Scientist: The target is ribonuclease VapC: MIVDTSFVLDVIDGVEAAAEKEQALESDGVPLVIPSMTLLELYIGVGKVAQTQAERRRAEGVLASYPVADLTPSVARRAGRLLGEQMADGPDGDGPGIGKGDAAIAATALERDEPVLAADRHYEQIPGVTVETYR

The starting binder is this nanobody: QVQLQESGGGLVQAGGSLRLSCAASGSTFRILIMGWYRQAPGKQRELVAVILGRMTRYADSVKGRFTISRDNAKNTVYLQMDSLRPEDTAVYYCNAHTFSDVFEEYWGQGTQVTVSS

Here is the predicted structure of the unmutated complex.
């Protein structure tokens, strides 16, 4: 199970639906894996908002409980192609409807043959991506 | 694309309170950070408060008087402004960061807050 940024934030924030979903998947022996792109997105927010080392350590503590999937050259090539194809087919001026972060997360999920756990289904715009929602 | 719409500004006496709201619409599932900035006439825009989940950051000038909060179900950020002072008079802008194109930043059109003595 590949987790996106919205799920990890909701776990950090103690959102009940996310905590219940996390607990259910762990009880079923389903690994929750953080793609490196999700880490990048989270740490941009930590860099802007956290004012103390204690706040930074709290975010790190939640993240340390999950294995991380690397942004490998293979994932990067797939993500770049997915995004480029969406841009070619998407509406002018509004872009492809997905971003670089979304493409990298989706490519990680596709290479591992795992669904994306997210707050909504927008990843389903990408061919072959399965989404599981929790709220 | 994200659109931000502020509301709740107005005229208030010093020592009073005001609550600003900013509703996000569009691709709101990609919003990570929301916040408030303000700009008084002839001054540079300054950070007032930002929120990421439960983490918050405040400008020193508003700590203890202003509180930022967020309702993720409504995609709305709030600024509760208490103990208002004439120097809080400014246009208040809502701000959001998304991660759909890493570092995309969106701004509302602003809402005027005027604090009379």
């Amino acid at each position: 199970m590949i987790v996106d940024t919205s799920f990890v934030l909701d776990v950090i924030d103690g959102v009940e639906a996310a905590a219940e979903k996390e607990q259910a998947l762990e009880s079923d022996g389903v690994p929750l894996v953080i793609p490196s792109m999700t880490l990048l997105e989270l740490y941009i927010g930590v860099g802007k908002v956290a004012q103390t080392q204690a706040e930074r350590r709290r975010a790190e503590g939640v993240l340390a409980s999950y294995p991380v999937a690397d942004l490998t050259p293979s994932v990067a090539r797939r993500a770049g192609r997915l995004l480029g194809e969406q841009m070619a087919d998407g509406p002018d001026g509004d872009g492809p409807g997905i971003g670089k972060g979304d493409a990298a997360i989706a490519a990680t999920a596709l290479e591992r043959d795992e669904p994306v756990l997210a707050a909504d289904r927008h990843y389903e715009q990408i061919p072959g991506v399965t989404v599981e929602t929790y709220r | 694309q994200v659109q931000l719409q502020e509301s709740g500004g107005g005229l208030v006496q010093a020592g009073g309170s005001l609550r600003l709201s900013c509703a996000a619409s569009g691709s709101t599932f990609r919003i990570l950070i929301m916040g408030w900035y303000r700009q008084a006439p002839g001054k540079q825009r300054e950070l007032v408060a930002v929120i990421l989940g439960r983490m918050t950051r405040y400008a020193d000038s508003v700590k203890g008087r202003f509180t930022i909060s967020r309702d993720n179900a409504k995609n709305t950020v709030y600024l509760q402004m208490d103990s208002l002072r004439p120097e809080d008079t400014a246009v208040y802008y809502c701000n959001a960061h998304t991660f759909s194109d890493v570092f995309e930043e969106y701004w509302g059109q602003g809402t005027q807050v005027t604090v009379s003595s």

Colleague: None of these binders has been made or tested, so all structures and binding effects are predictions.

Scientist: What happens with L32→V/I51→Y/R57→S/E105→M in the binder?

Colleague: L32 rests on target L9, while R57 hydrogen-bonds to the target's K48 backbone and lies against V49 and Q51. I51 and E105 only graze the target. The variant scores below the starting design, which remains the baseline. No reliable pose emerges, though losing arginine's reach may contribute.

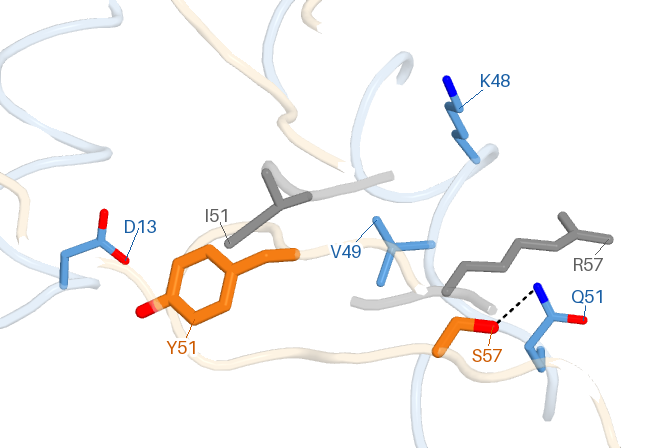
R57→S and I51→Y near target D13, K48, V49 and Q51, with old side chains gray, new ones orange and target residues blue. Throughout, dashed lines are the polar contacts of just the one model drawn; the discussion ignores those that don't recur across predictions.

Scientist: How about L32→G/M55→Y/H97→L/S100→N?

Colleague: L32 and M55 touch target L9 and A50, H97 hydrogen-bonds to target K48, and S100 pairs backbones with target K100. The calculation strongly disfavors this set. The binder's placement is uncertain, but leucine cannot supply histidine's side-chain hydrogen bond.

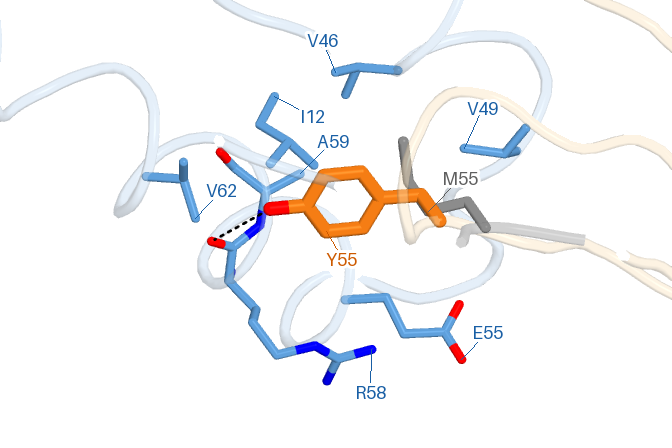
M55→Y near target V46, V49 and E55.

Scientist: And F29→K/L32→R/I33→V/L52→F?

Colleague: F29 lies against target D120 and H122, and the other three cover target L9, G45, K48 and V49. The mutations are expected to hurt. Without a dependable pose, I can only suggest that arginine's charge suits target L9 poorly.

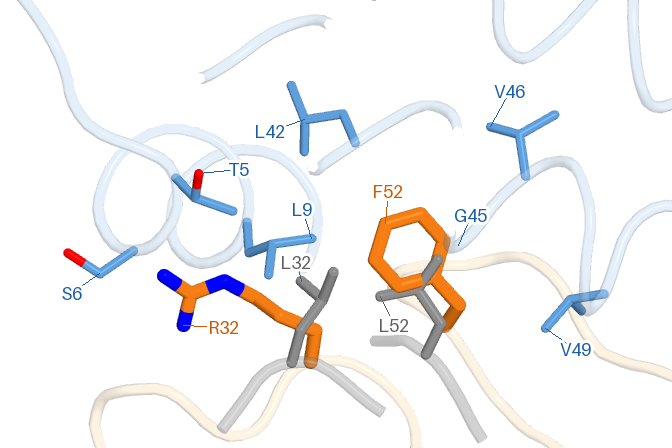
L52→F and L32→R near target L9, G45 and V49.

Scientist: What does F29→Y/V50→T do?

Colleague: It alters the ring beside target D120 and H122 and the valine against target V49. The pair is inferior by the score. Both mutations add a hydroxyl to a nonpolar side chain, but the geometry is too uncertain to establish a cause.

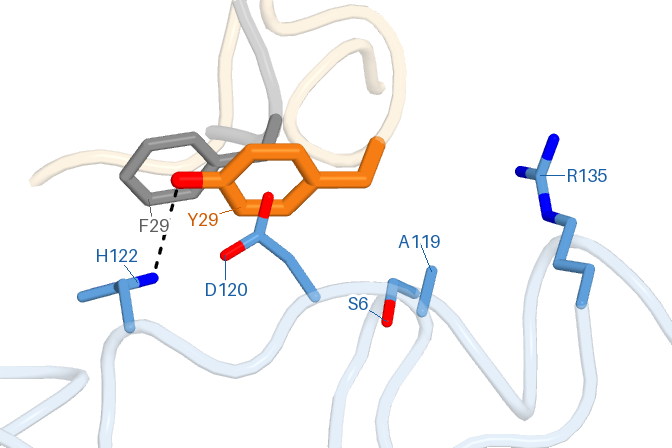
F29→Y near target D120 and H122.

Scientist: How does R57→I/N95→S fare?

Colleague: R57 holds the backbone of target K48, a residue N95 hardly reaches. This round scores below the baseline, with no trustworthy pose. Isoleucine's side chain cannot donate a hydrogen bond, which may matter.

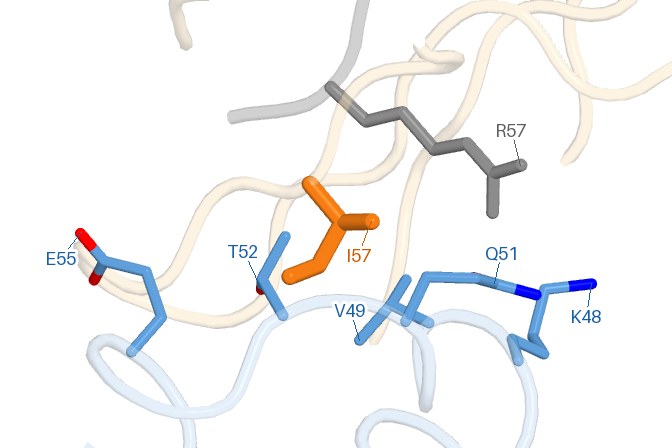
R57→I near target K48, V49 and Q51.

Scientist: What about L32→Y/D101→N?

Colleague: L32 contacts target L9, and D101 skims target G99 and K100. The pair scores far above the baseline and replaces it. Y32 packs against target T5 and L9 and hydrogen-bonds to the target backbone at E41 and G45. N101 has no stable contact, and binder R30 loses its salt bridge to target D102. Tyrosine's combination of ring and hydroxyl plausibly anchors the binder, though neither mutation is tried alone.

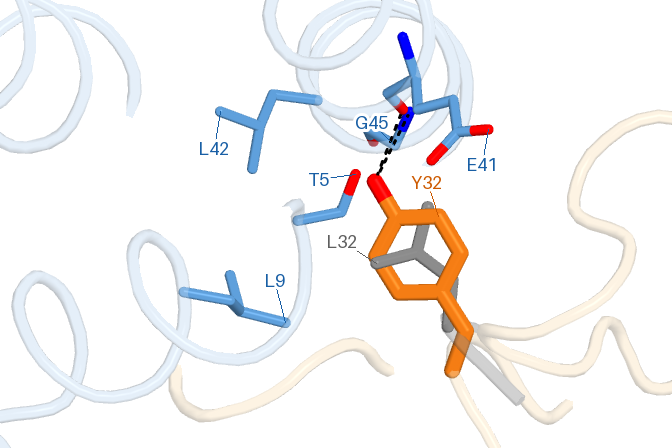
L32→Y near target T5, L9, E41 and G45.

Scientist: From there, what of F29→S/F99→Y/S100→G/V102→I?

Colleague: In this baseline, F29 has no lasting contact and S100 only brushes the target. F99 sits on target T5, S6 and L9, and V102 on target E41 and I44. The set is favored by the calculation and carried forward.

Y99 keeps the ring's partners, I102 reaches target M37, L40 and K100, and S29 grazes target D120. The backbone of G100 hydrogen-bonds to target E41, G101 and D102, while binder R30 forms salt bridges with target D102 and D120. Glycine may let the CDR3 loop settle closer, but the four mutations share the credit.

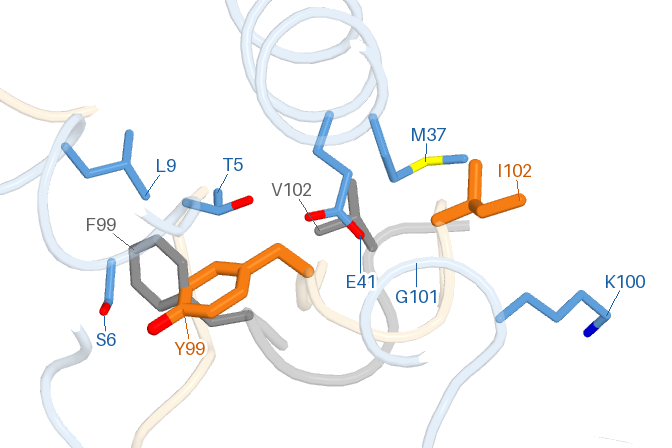
F99→Y and V102→I near target T5, L9, M37 and E41.

Scientist: How does R57→S/G100→D compare?

Colleague: R57 bonds to the target backbone at K48 and A50, and G100 to target E41, G101 and D102. The result is far inferior by the score. S57 bonds to target Q51 instead. D100 shifts its backbone bonds to target G99 and K100 and brings a negative charge near target D102, so repulsion probably adds to the loss.

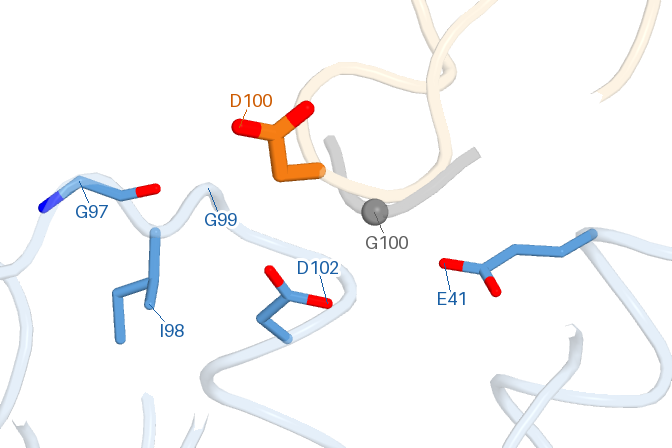
G100→D near target E41, G99 and D102.

Scientist: And R54→L/Y58→F?

Colleague: R54 hydrogen-bonds to the backbone of target D13 but sits near the target's positive R58. Binder Y58 bonds through its backbone to target Q51. The variant scores about level, so the baseline stays. F58 keeps that bond, which needs no hydroxyl, while L54 makes little contact. Relief from repulsion may offset the lost bond to target D13.

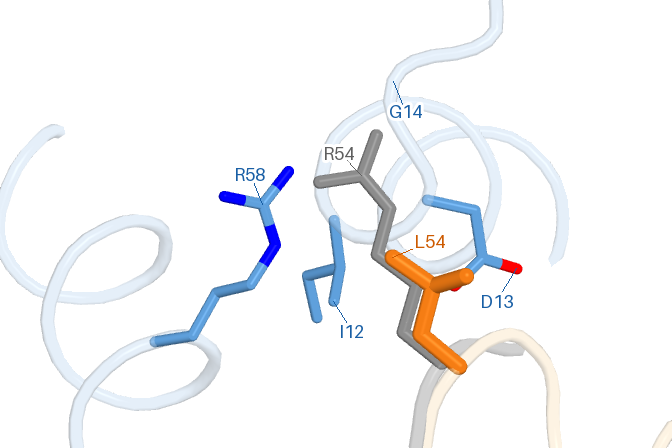
R54→L near target D13 and R58.

Scientist: What happens with Y32→L/G100→S?

Colleague: This restores two starting residues, replacing a tyrosine on target L9 and E41 and a glycine bonded to target E41, G101 and D102. It is expected to hurt greatly. L32 packs against target L9, I44 and G45 without the hydrogen bond, and S100 has no steady partner. That suggests the tyrosine, the glycine or both contribute to the earlier gains.

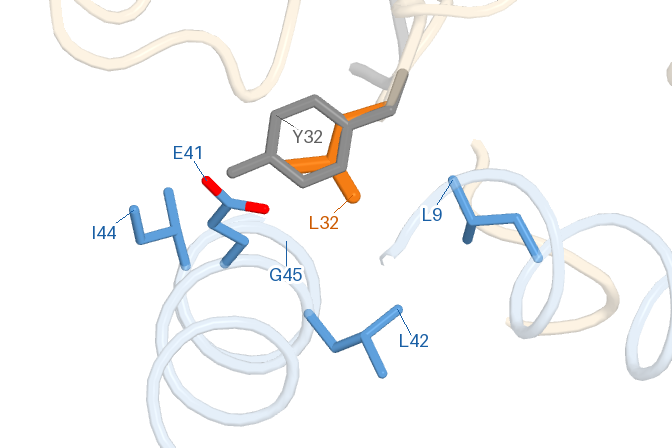
Y32→L near target L9, E41, I44 and G45.

Scientist: What about I31→L/F103→V?

Colleague: I31 has no consistent target contact, and F103 leans on target I44. This pair is superior by the score and becomes the baseline. L31 still lacks a partner, V103 keeps target I44, and binder I33 now touches it too. A smaller side chain may let its neighbors fit better, but the contacts explain little here.

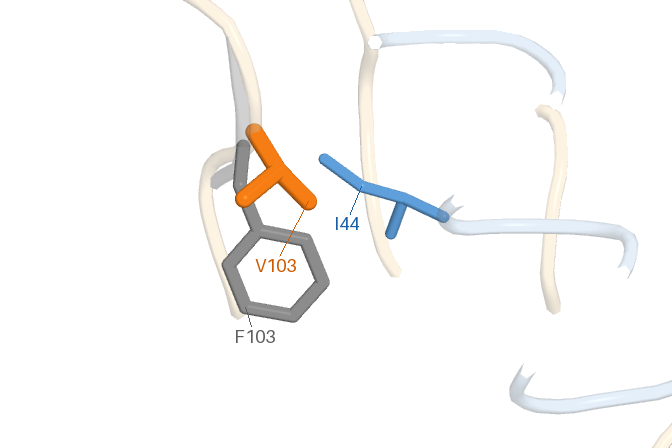
F103→V beside target I44.

Scientist: How does Y58→L/G100→R do?

Colleague: Both original residues bond through their backbones, Y58 to target Q51 and G100 to target E41, G101 and D102. The variant scores far below the baseline. L58 scarcely reaches target Q51. R100 contacts target G97 and I98 but keeps only the G101 bond of the original three, suggesting that its bulk displaces the loop.

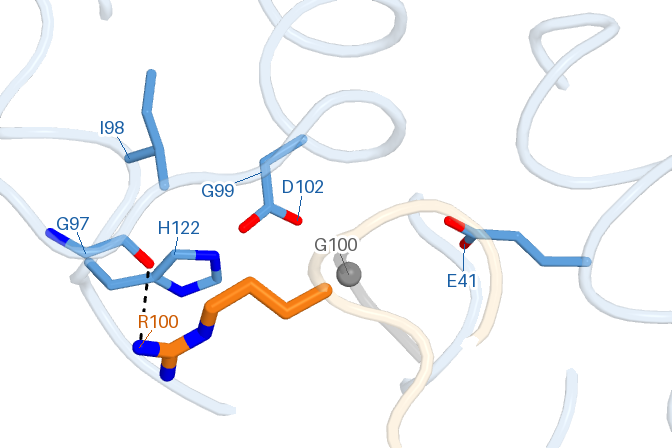
G100→R near target E41, G97, I98 and D102.

Scientist: And M55→R/G100→F?

Colleague: M55 nestles against target V46, A50 and E55, while G100 makes its three backbone bonds. The calculation heavily disfavors the pair. R55 makes only glancing contacts, and F100 rests on target G99 and H122 without those bonds. Ring packing seems a poor substitute for them, although losing methionine's contacts could also be costly.

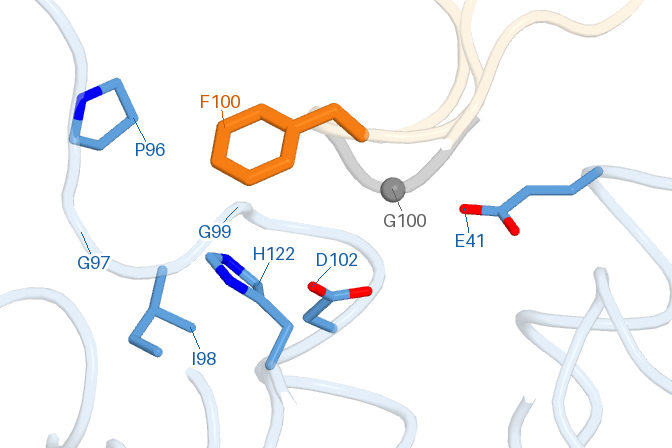
G100→F near target G99, D102 and H122.

Scientist: What does Y32→W/H97→N give?

Colleague: Y32 touches target L9 and bonds to the E41 backbone, while H97 both packs against and bonds to target K48. These mutations are expected to hurt. W32 covers target L9, E41, L42 and G45 but lacks the hydrogen bond. N97 keeps its bond but loses the packing, and binder Y37 lets go of target K48. Each position may need packing and hydrogen bonding together.

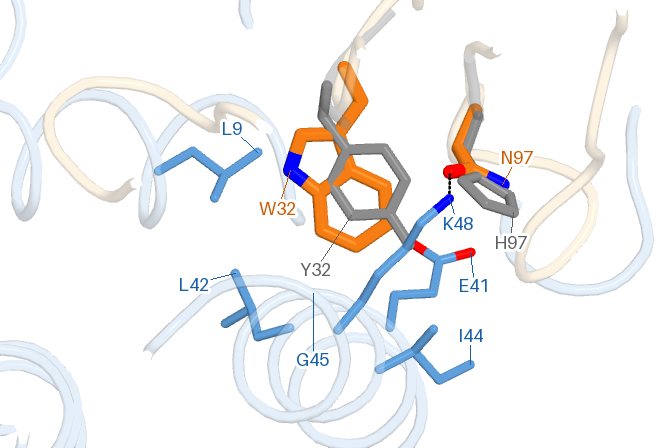
Y32→W and H97→N near target L9, E41, G45 and K48.

Scientist: How about Y32→M/I33→H/R54→H/H97→Q?

Colleague: I33 covers target I44, G45 and V49, while Y32, R54 and H97 bond to target E41, D13 and K48, respectively. The set is markedly inferior by the score. All three bonds disappear, M32 lies on target L9 and G45, and H33 turns to target K48. A new salt bridge from binder E105 to that lysine apparently cannot compensate.

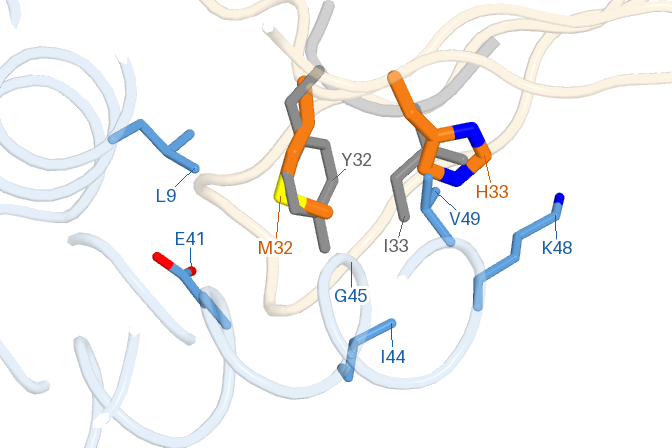
Y32→M and I33→H near target L9, I44, G45 and K48.

Scientist: What of R57→D/Y99→R?

Colleague: R57 holds the target backbone at K48 and A50, and Y99 spreads over target T5, S6, L9 and E41. This round scores far below the baseline. D57 keeps its packing but loses both bonds. R99 gains a salt bridge to target D4, yet retains only T5 among the ring's partners. The losses probably outweigh one new charge pair.

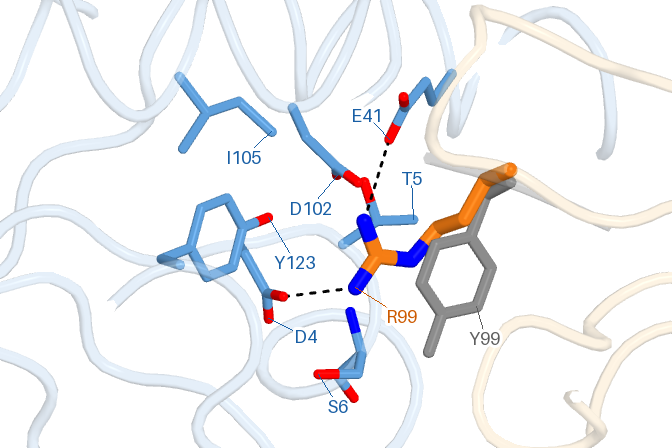
Y99→R near target D4, T5, S6 and E41.

Scientist: And V50→I/L52→V?

Colleague: V50 touches target K48 and V49, and L52 spans target L9, G45 and V49. The pair is disfavored by the calculation. I50 keeps the same partners, but the shorter V52 misses target L9, and binder Y32 changes its backbone partners. Side-chain length appears to matter even when the chemistry stays hydrophobic.

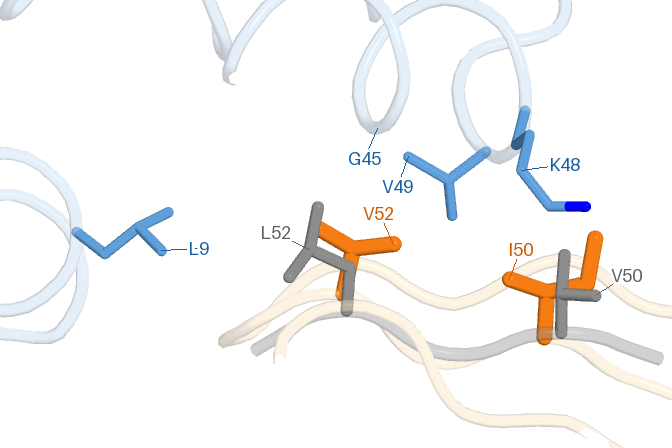
L52→V and V50→I near target L9, G45, K48 and V49.

Scientist: How does T56→N/N95→D/Y99→N/N101→Q fare?

Colleague: T56, N95 and N101 hydrogen-bond to target E55, K48 and K100, respectively, and Y99 covers target T5, S6, L9 and E41. The combination is expected to hurt substantially. N56 keeps its backbone bond, and D95 forms a salt bridge with target K48. However, N99 touches only target T5, and Q101 loses one bond to target K100. Removing the ring is a plausible cause, though it is not isolated.

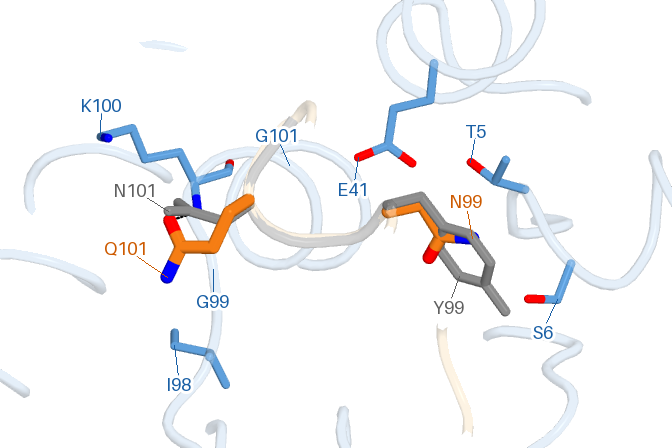
N101→Q and Y99→N near target T5, S6, E41 and K100.

Scientist: Which design is best overall?

Colleague: The one carrying F29→S/I31→L/L32→Y/F99→Y/S100→G/D101→N/V102→I/F103→V scores far above the start and has a confidently predicted interface. Its sequence is: QVQLQESGGGLVQAGGSLRLSCAASGSTSRLYIMGWYRQAPGKQRELVAVILGRMTRYADSVKGRFTISRDNAKNTVYLQMDSLRPEDTAVYYCNAHTYGNIVEEYWGQGTQVTVSS

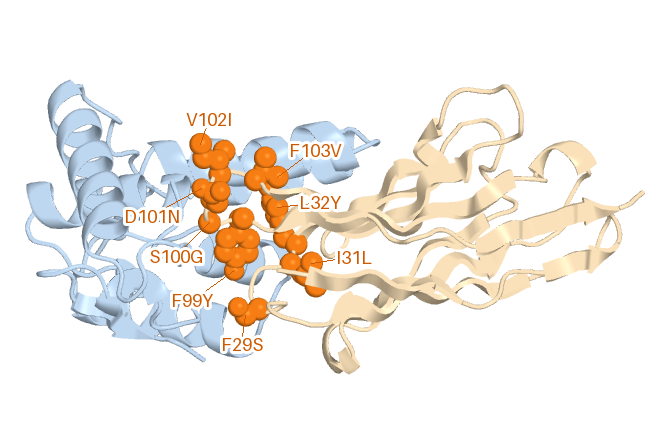
The final complex, with the target pale blue, the binder pale orange and side chains that differ from the start as orange spheres.

Scientist: So what does this target want from a binder?

Colleague: The predictions favor tyrosine at binder position 32, combining packing on target L9 with a bond to the E41 backbone, and an aromatic ring at 99 over target T5, S6 and L9. They favor glycine at 100, whose backbone can approach target E41, G101 and D102.

Around that core, hydrophobic binder residues at 33, 50, 52, 55, 102 and 103 cover the target surface from M37 to A50. Binder Y37, N95 and H97 hydrogen-bond to target K48, R57 holds the nearby target backbone, and R30 pairs with target D102 and D120.

Because the mutations come in groups, individual preferences remain inferences. Still, the predictions argue against adding a side chain at binder position 100, removing the ring at 32 or 99, shortening L52, or replacing R57 or H97. A new salt bridge is not expected to repay lost packing and backbone hydrogen bonds here.